The binder covered a largely helical surface of a Fis family transcriptional regulator from Burkholderiaceae, where nonpolar side chains lay beside loops with exposed backbone groups.

Target sequence: MPAAHVRSISLENHLALATIRSGQGTPEPMIALLRVLYLGYFLVESDVSDSDLALFLGAEAVLQQSIDTAANGQEWKVPDDSLVLIEQLLLRMDVLVASVPKYRYLQAWDRLGRFAISAECSPLPGSQLTEAWQ

Starting minibinder, 85 residues: SKKKLKKRKEIVKEAEKLFKKLAKNTMKLLLNIWRLQELLKETEEDIESEEDEELIEEIKKAEALGWKLVKENKERRKKEQKEKQ

The second of the binder's three helices lay across target Ile31, Leu34, Tyr38, Ile67 and Phe115. The first reached target Ile117 and Trp133, and the third met target Pro27, Ala71 and Trp76.

All structures and outcomes here came from computed predictions of the interface, not from measured affinities. Each variant was compared with the parent sequence, the best design up to that point, and its substitutions were carried forward only where stated.

## Variant 1

This variant had asparagine in place of Met27, tryptophan in place of Leu31 and lysine in place of Gln81. Met27 had touched target Leu34, Tyr38, Gln64 and Leu129, Leu31 had met target Tyr38 and Phe115, and Gln81 had grazed target Thr69. The modelled interface deteriorated sharply. Trp31 made broad contacts, but Asn27 offered only a hydrogen bond to target Gln64, and Lys81 stayed peripheral. Lost methionine packing or crowding by tryptophan may have been responsible.

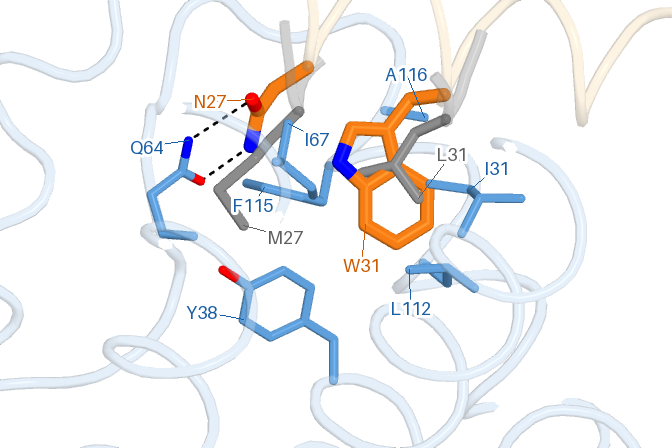
Tryptophan in place of Leu31 and asparagine in place of Met27, old side chains gray and new orange, with target residues including Tyr38, Gln64 and Phe115 in blue. Only one of the repeated predictions is pictured each time, with dashes for its possible hydrogen bonds; a bond that most other predictions lack is treated as absent in the text.

## Variant 2

The substitutions were glutamine in place of Lys24, phenylalanine in place of Leu30 and asparagine in place of Arg77. Lys24 had been peripheral, Leu30 had nestled among target Ile31, Leu34, Ile67 and Trp76, and Arg77 had formed salt bridges with target Asp68 and Glu131. The combination was predicted to weaken binding. Phe30 exchanged target Leu34 for Pro27, and Asn77 lost the salt bridges; either change could have mattered.

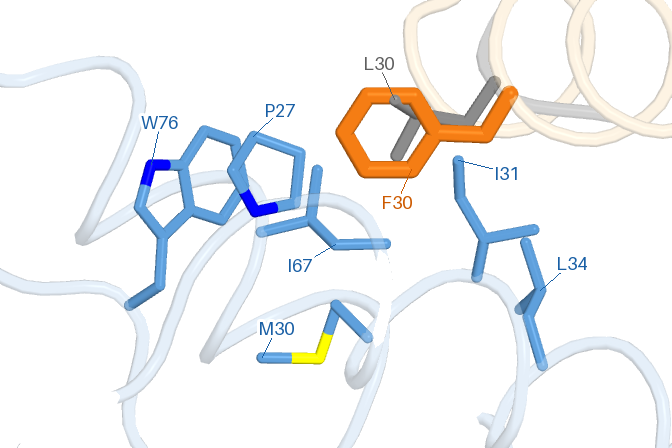
Phenylalanine in place of Leu30, with target Pro27, Ile31, Leu34 and Trp76.

## Variant 3

Methionine in place of Leu30 and glutamate in place of Arg77 came with phenylalanine in place of Trp34, whose ring had rested against target Ile31, Arg35, Trp109 and Leu112. A weaker binder was expected. Met30 missed target Leu34, Phe34 missed target Leu112, and Glu77 formed no salt bridge, suggesting several modest losses.

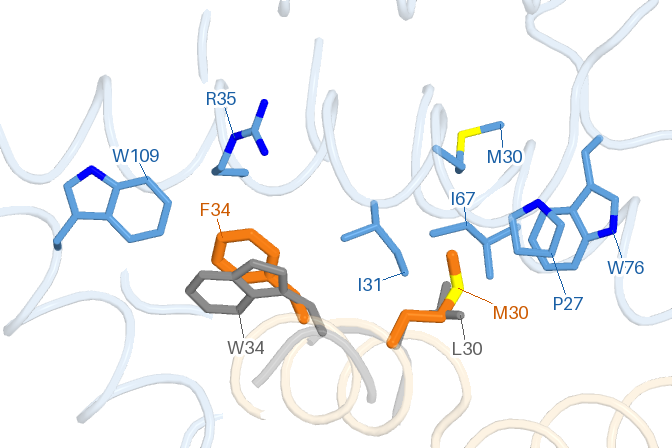
Methionine in place of Leu30 and phenylalanine in place of Trp34, with target Ile31, Trp76 and Trp109.

## Variant 4

Phenylalanine went in place of Glu14, which had touched target Ile117, and serine in place of Lys28, which had hydrogen-bonded to the backbone of target Phe115, Ser118 and Glu120. The pair was predicted to be strongly deleterious. The binder could not be placed reliably, leaving its contacts unknown. Serine was plausibly too short to reach the backbone carbonyls available to lysine's amino group.

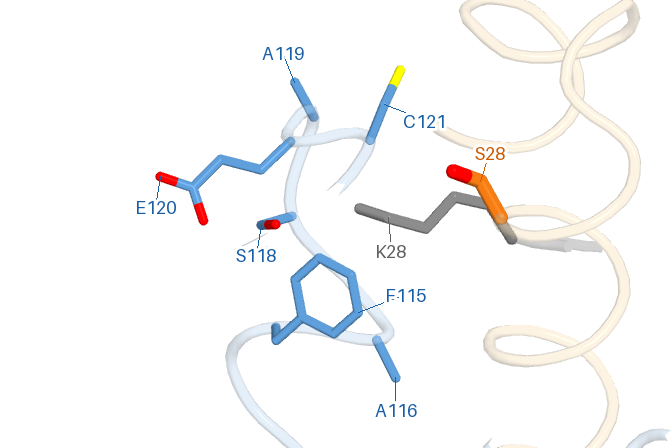
Serine in place of Lys28, with target Phe115, Ser118 and Glu120.

## Variant 5

Tyrosine in place of Leu30 and methionine in place of Leu31 altered the leucines facing target Leu34 and Tyr38, respectively, while glutamine in place of Lys78 altered a glancing contact with target Asn72. The modelled interface deteriorated. Gln78 settled against target Asn72, but both of those leucine contacts disappeared, perhaps because the replacements fitted the nonpolar surface less closely.

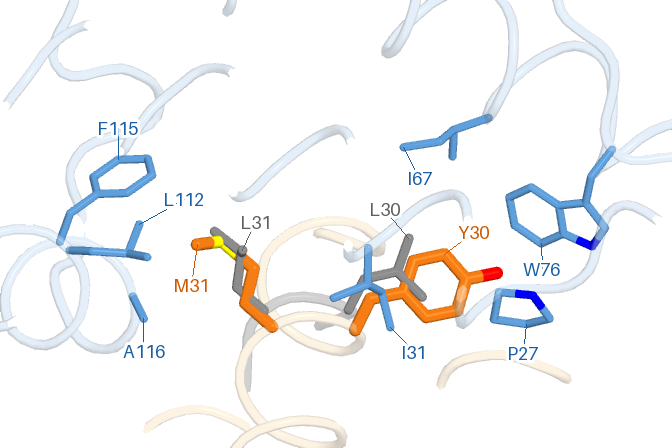
Tyrosine in place of Leu30 and methionine in place of Leu31, with target Ile31, Trp76 and Phe115.

## Variant 6

This variant had phenylalanine in place of Leu22, a neighbour of target Trp133, and serine in place of Leu30, from the patch around target Ile67. It was expected to be a much weaker binder. No dependable bound arrangement emerged. A small polar serine would probably cover that hydrophobic patch poorly, although its effect was not isolated.

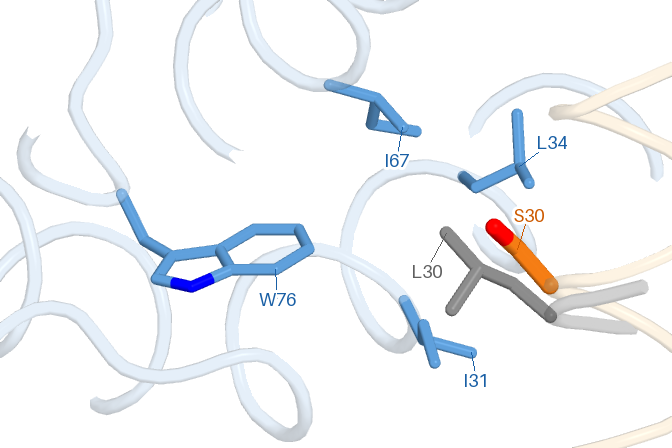
Serine in place of Leu30, with target Ile31, Leu34, Ile67 and Trp76.

## Variant 7

The only substitution was threonine in place of Leu18, which had leaned on target Ile117. It was predicted to strengthen binding and entered the parent sequence. Thr18 merely brushed target Ala116 and Ile117, while contacts elsewhere were both gained and lost. These shifts did not explain the result.

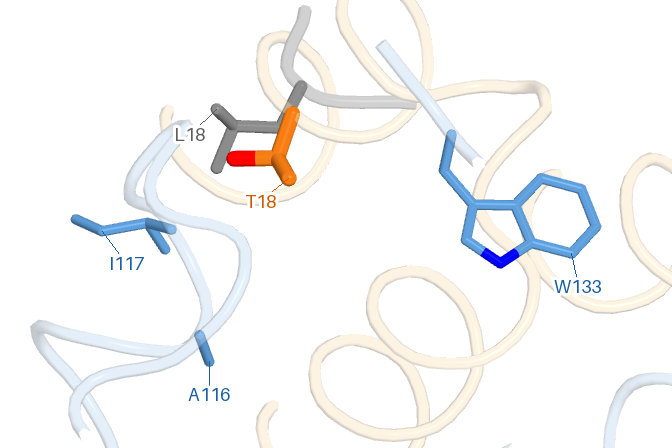
Threonine in place of Leu18, with target Ala116, Ile117 and Trp133.

## Variant 8

Tyrosine went in place of Arg35, serine in place of Asn73 and arginine in place of Lys74. The binder's Arg35 had touched target Gly113, Asn73 had grazed target Ala71, and Lys74 had met target Ala71 and Gly73. The modelled interface improved greatly, and all three were carried forward.

Tyr35 covered target Gly113 and Ile117, Arg74 contacted target Trp76 and hydrogen-bonded to the backbone of target Gly73, and Ser73 had no lasting partner. Thr18 also gained a hydrogen bond to the backbone of target Ile117. A flat ring may have suited the surface left open by glycine, and arginine's reach may have helped, but the contributions were inseparable.

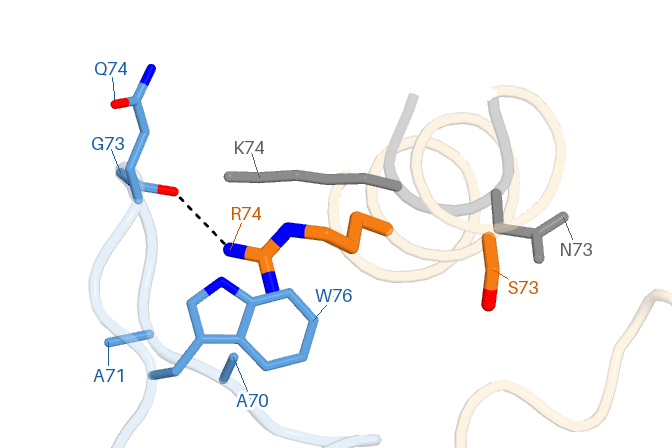
Arginine in place of Lys74 and serine in place of Asn73, with target Ala71, Gly73 and Trp76.

## Variant 9

Tryptophan in place of Ile11 and tyrosine in place of Glu14 changed neighbours of target Ile117, alongside isoleucine in place of Trp67, which had covered target Pro27. Binding was predicted to weaken greatly. Tyr14 kept its contact, Trp11 only skimmed target Ile117, and Ile67 disengaged. Aromatic rings often stack well on proline, so losing that pairing may have contributed.

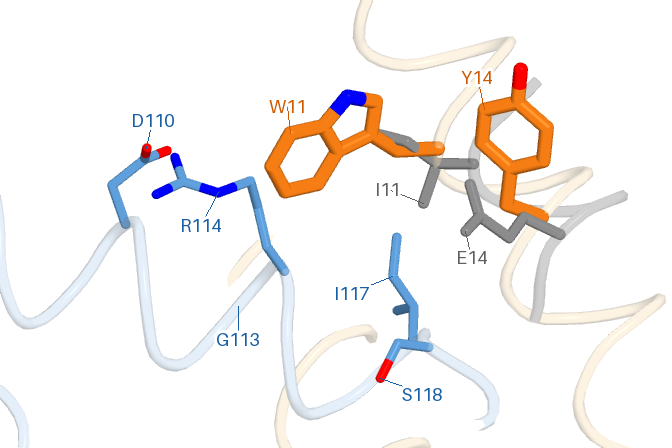
Tyrosine in place of Glu14 and tryptophan in place of Ile11, with target Gly113, Arg114 and Ile117.

## Variant 10

Tyrosine in place of Trp34 accompanied isoleucine in place of Val70. Trp34 had spanned target Ile31, Arg35, Trp109, Leu112 and Ala116, and Val70 had touched target Trp76. A far weaker binder was expected. Tyr34 lost target Leu112 and Ala116, and Ile70 made no consistent contact. As with phenylalanine earlier, a single ring seemed too small at position 34.

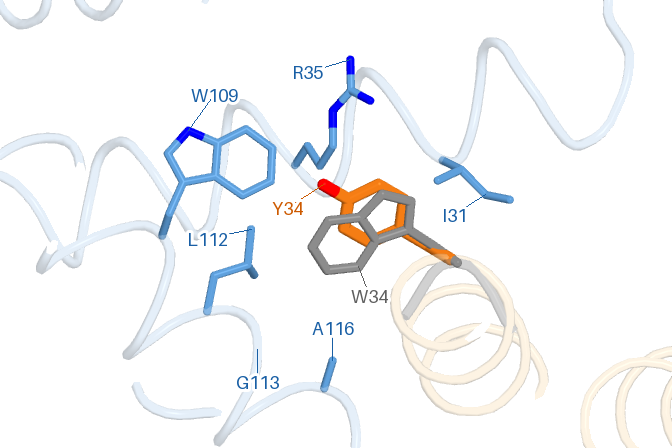
Tyrosine in place of Trp34, with target Ile31, Arg35, Trp109 and Leu112.

## Variant 11

Asparagine went in place of Leu22, which in this parent sequence lay against target Ala119. The substitution was predicted to be deleterious. Asn22 hydrogen-bonded to the backbone of target Ser118, while binder Ala15 lost contact with target Ile117. The new bond apparently did not repay the lost nonpolar packing.

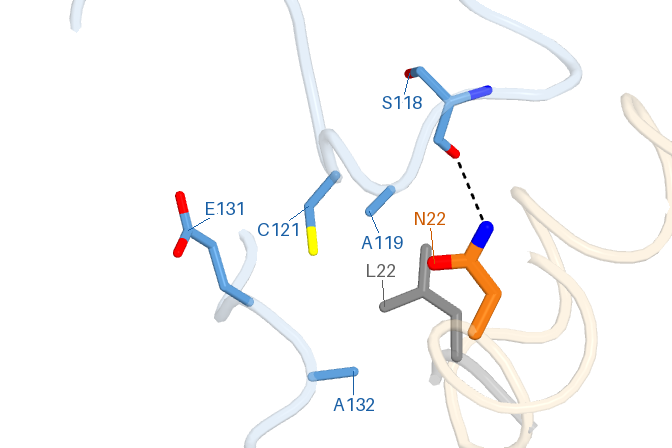
Asparagine in place of Leu22, with target Ser118 and Ala119.

## Variant 12

This variant had tryptophan in place of Lys28, which had bonded to the target backbone around Ser118, and glutamate in place of Trp34, which had adjoined target Trp109 and Leu112. The modelled interface deteriorated severely, and the binder's placement became uncertain. Tryptophan probably could not reproduce lysine's hydrogen bonds, and glutamate would have brought charge to a mostly nonpolar site.

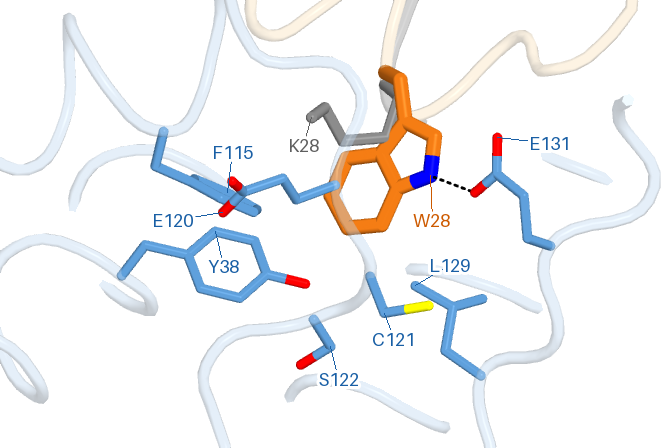
Tryptophan in place of Lys28, with target Phe115, Glu120 and Cys121.

## Variant 13

The substitutions were tryptophan in place of Met27, arginine in place of Gln37 and methionine in place of Val70. Met27 had touched target Leu34, Tyr38, Gln64, Ile67 and Leu129, Gln37 had grazed target Glu28, and Val70 had met target Trp76. Together they were predicted to weaken binding. Arg37 formed a salt bridge with target Glu28, Met70 kept its partner, and Trp27 bonded to the backbone of target Cys121 but lost target Tyr38. These mixed changes offered no clear explanation.

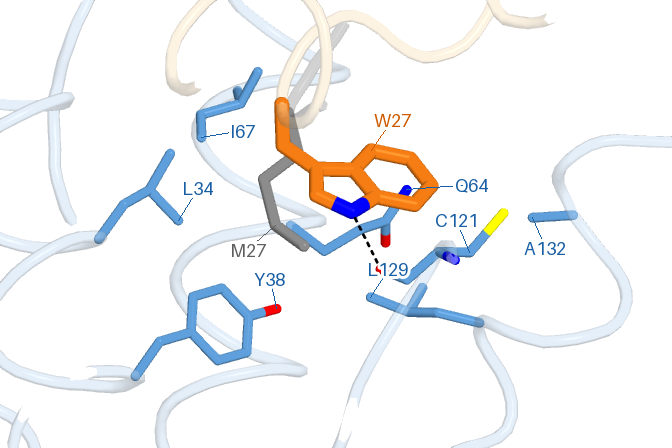
Tryptophan in place of Met27, with target Leu34, Tyr38, Gln64 and Cys121.

## Variant 14

Phenylalanine went in place of Leu22, methionine in place of Lys28 and asparagine in place of Leu31. The original residues had engaged target Ala119, the target backbone around Ser118, and the patch around target Phe115, respectively. The set was predicted to be highly deleterious. Phe22 and Met28 both rested on target Ile117, and Asn31 scarcely reached the target. Losing lysine's hydrogen bonds and leucine's packing was the likely cost.

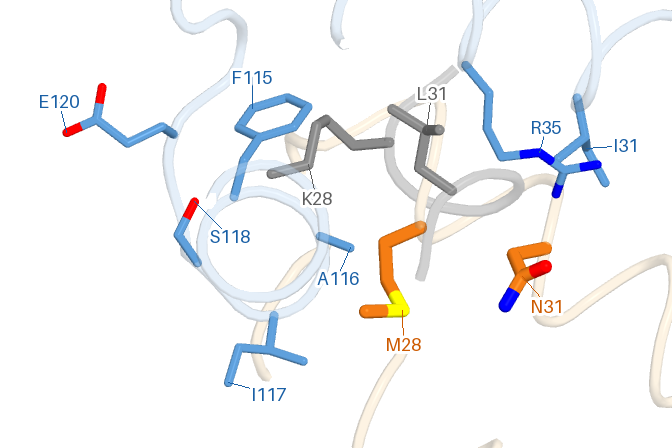
Methionine in place of Lys28 and asparagine in place of Leu31, with target Phe115, Ile117 and Glu120.

## Variant 15

Asparagine in place of Gln37 shortened a side chain that had only brushed target Glu28. The change was predicted to be neutral and was not kept. Asn37 had no persistent contact, suggesting that little had depended on the glutamine.

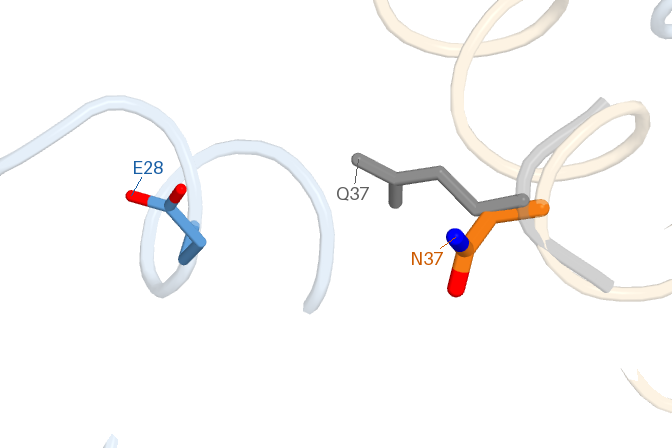
Asparagine in place of Gln37, with target Glu28.

## Variant 16

Arginine in place of Met27 came with leucine in place of Arg77. Met27 had occupied the site lined by target Leu34, Ile67 and Leu129, and Arg77 had paired with target Asp68. This variant was expected to be a stronger binder, and both substitutions were kept.

Arg27 preserved those nonpolar contacts, formed a salt bridge with target Glu60, and hydrogen-bonded to target Tyr38, Gln64 and the Cys121 backbone. Leu77 lay against target Ala71. Arginine's long stem and charged tip probably suited this mixed site, though neither substitution was tested alone.

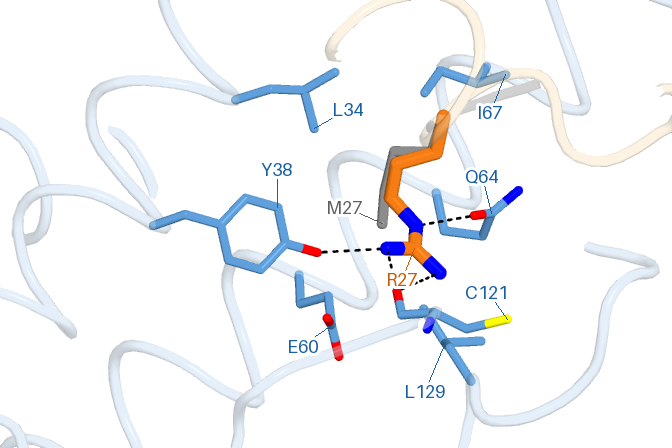
Arginine in place of Met27, with target Tyr38, Glu60, Gln64 and Cys121.

## The design and its interface

The best design overall, expected to be a far stronger binder than the start, was variant 16: SKKKLKKRKEIVKEAEKTFKKLAKNTRKLLLNIWYLQELLKETEEDIESEEDEELIEEIKKAEALGWKLVKESRERLKKEQKEKQ

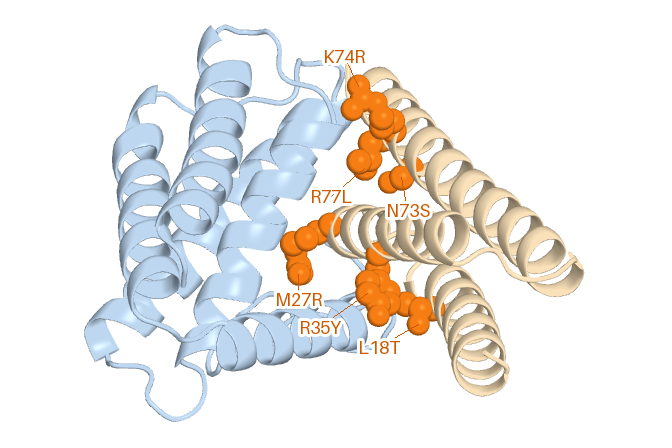
The whole final complex, target pale blue and binder pale orange, with side chains that differ from the start as orange spheres.

The predictions favored an interface centred on the binder's second helix: arginine at 27 to reach target Glu60, lysine at 28 to bond with the target backbone, leucines at 30 and 31 for the nonpolar surface, and tryptophan at 34 to extend to target Leu112. Around this core they favored binder Thr18, Leu22 and Trp67, the combination of Tyr35, Ser73 and Arg74, and Leu77 alongside Arg27. Of these preferences, only those at 18 and 22 rested on single substitutions.

The predictions disfavored variants that replaced binder Lys28, shrank Trp34 or Trp67, made position 22 polar, or exchanged Leu30 or Leu31 for polar, aromatic or more flexible side chains. New polar contacts tended to fare best when the surrounding nonpolar packing was preserved.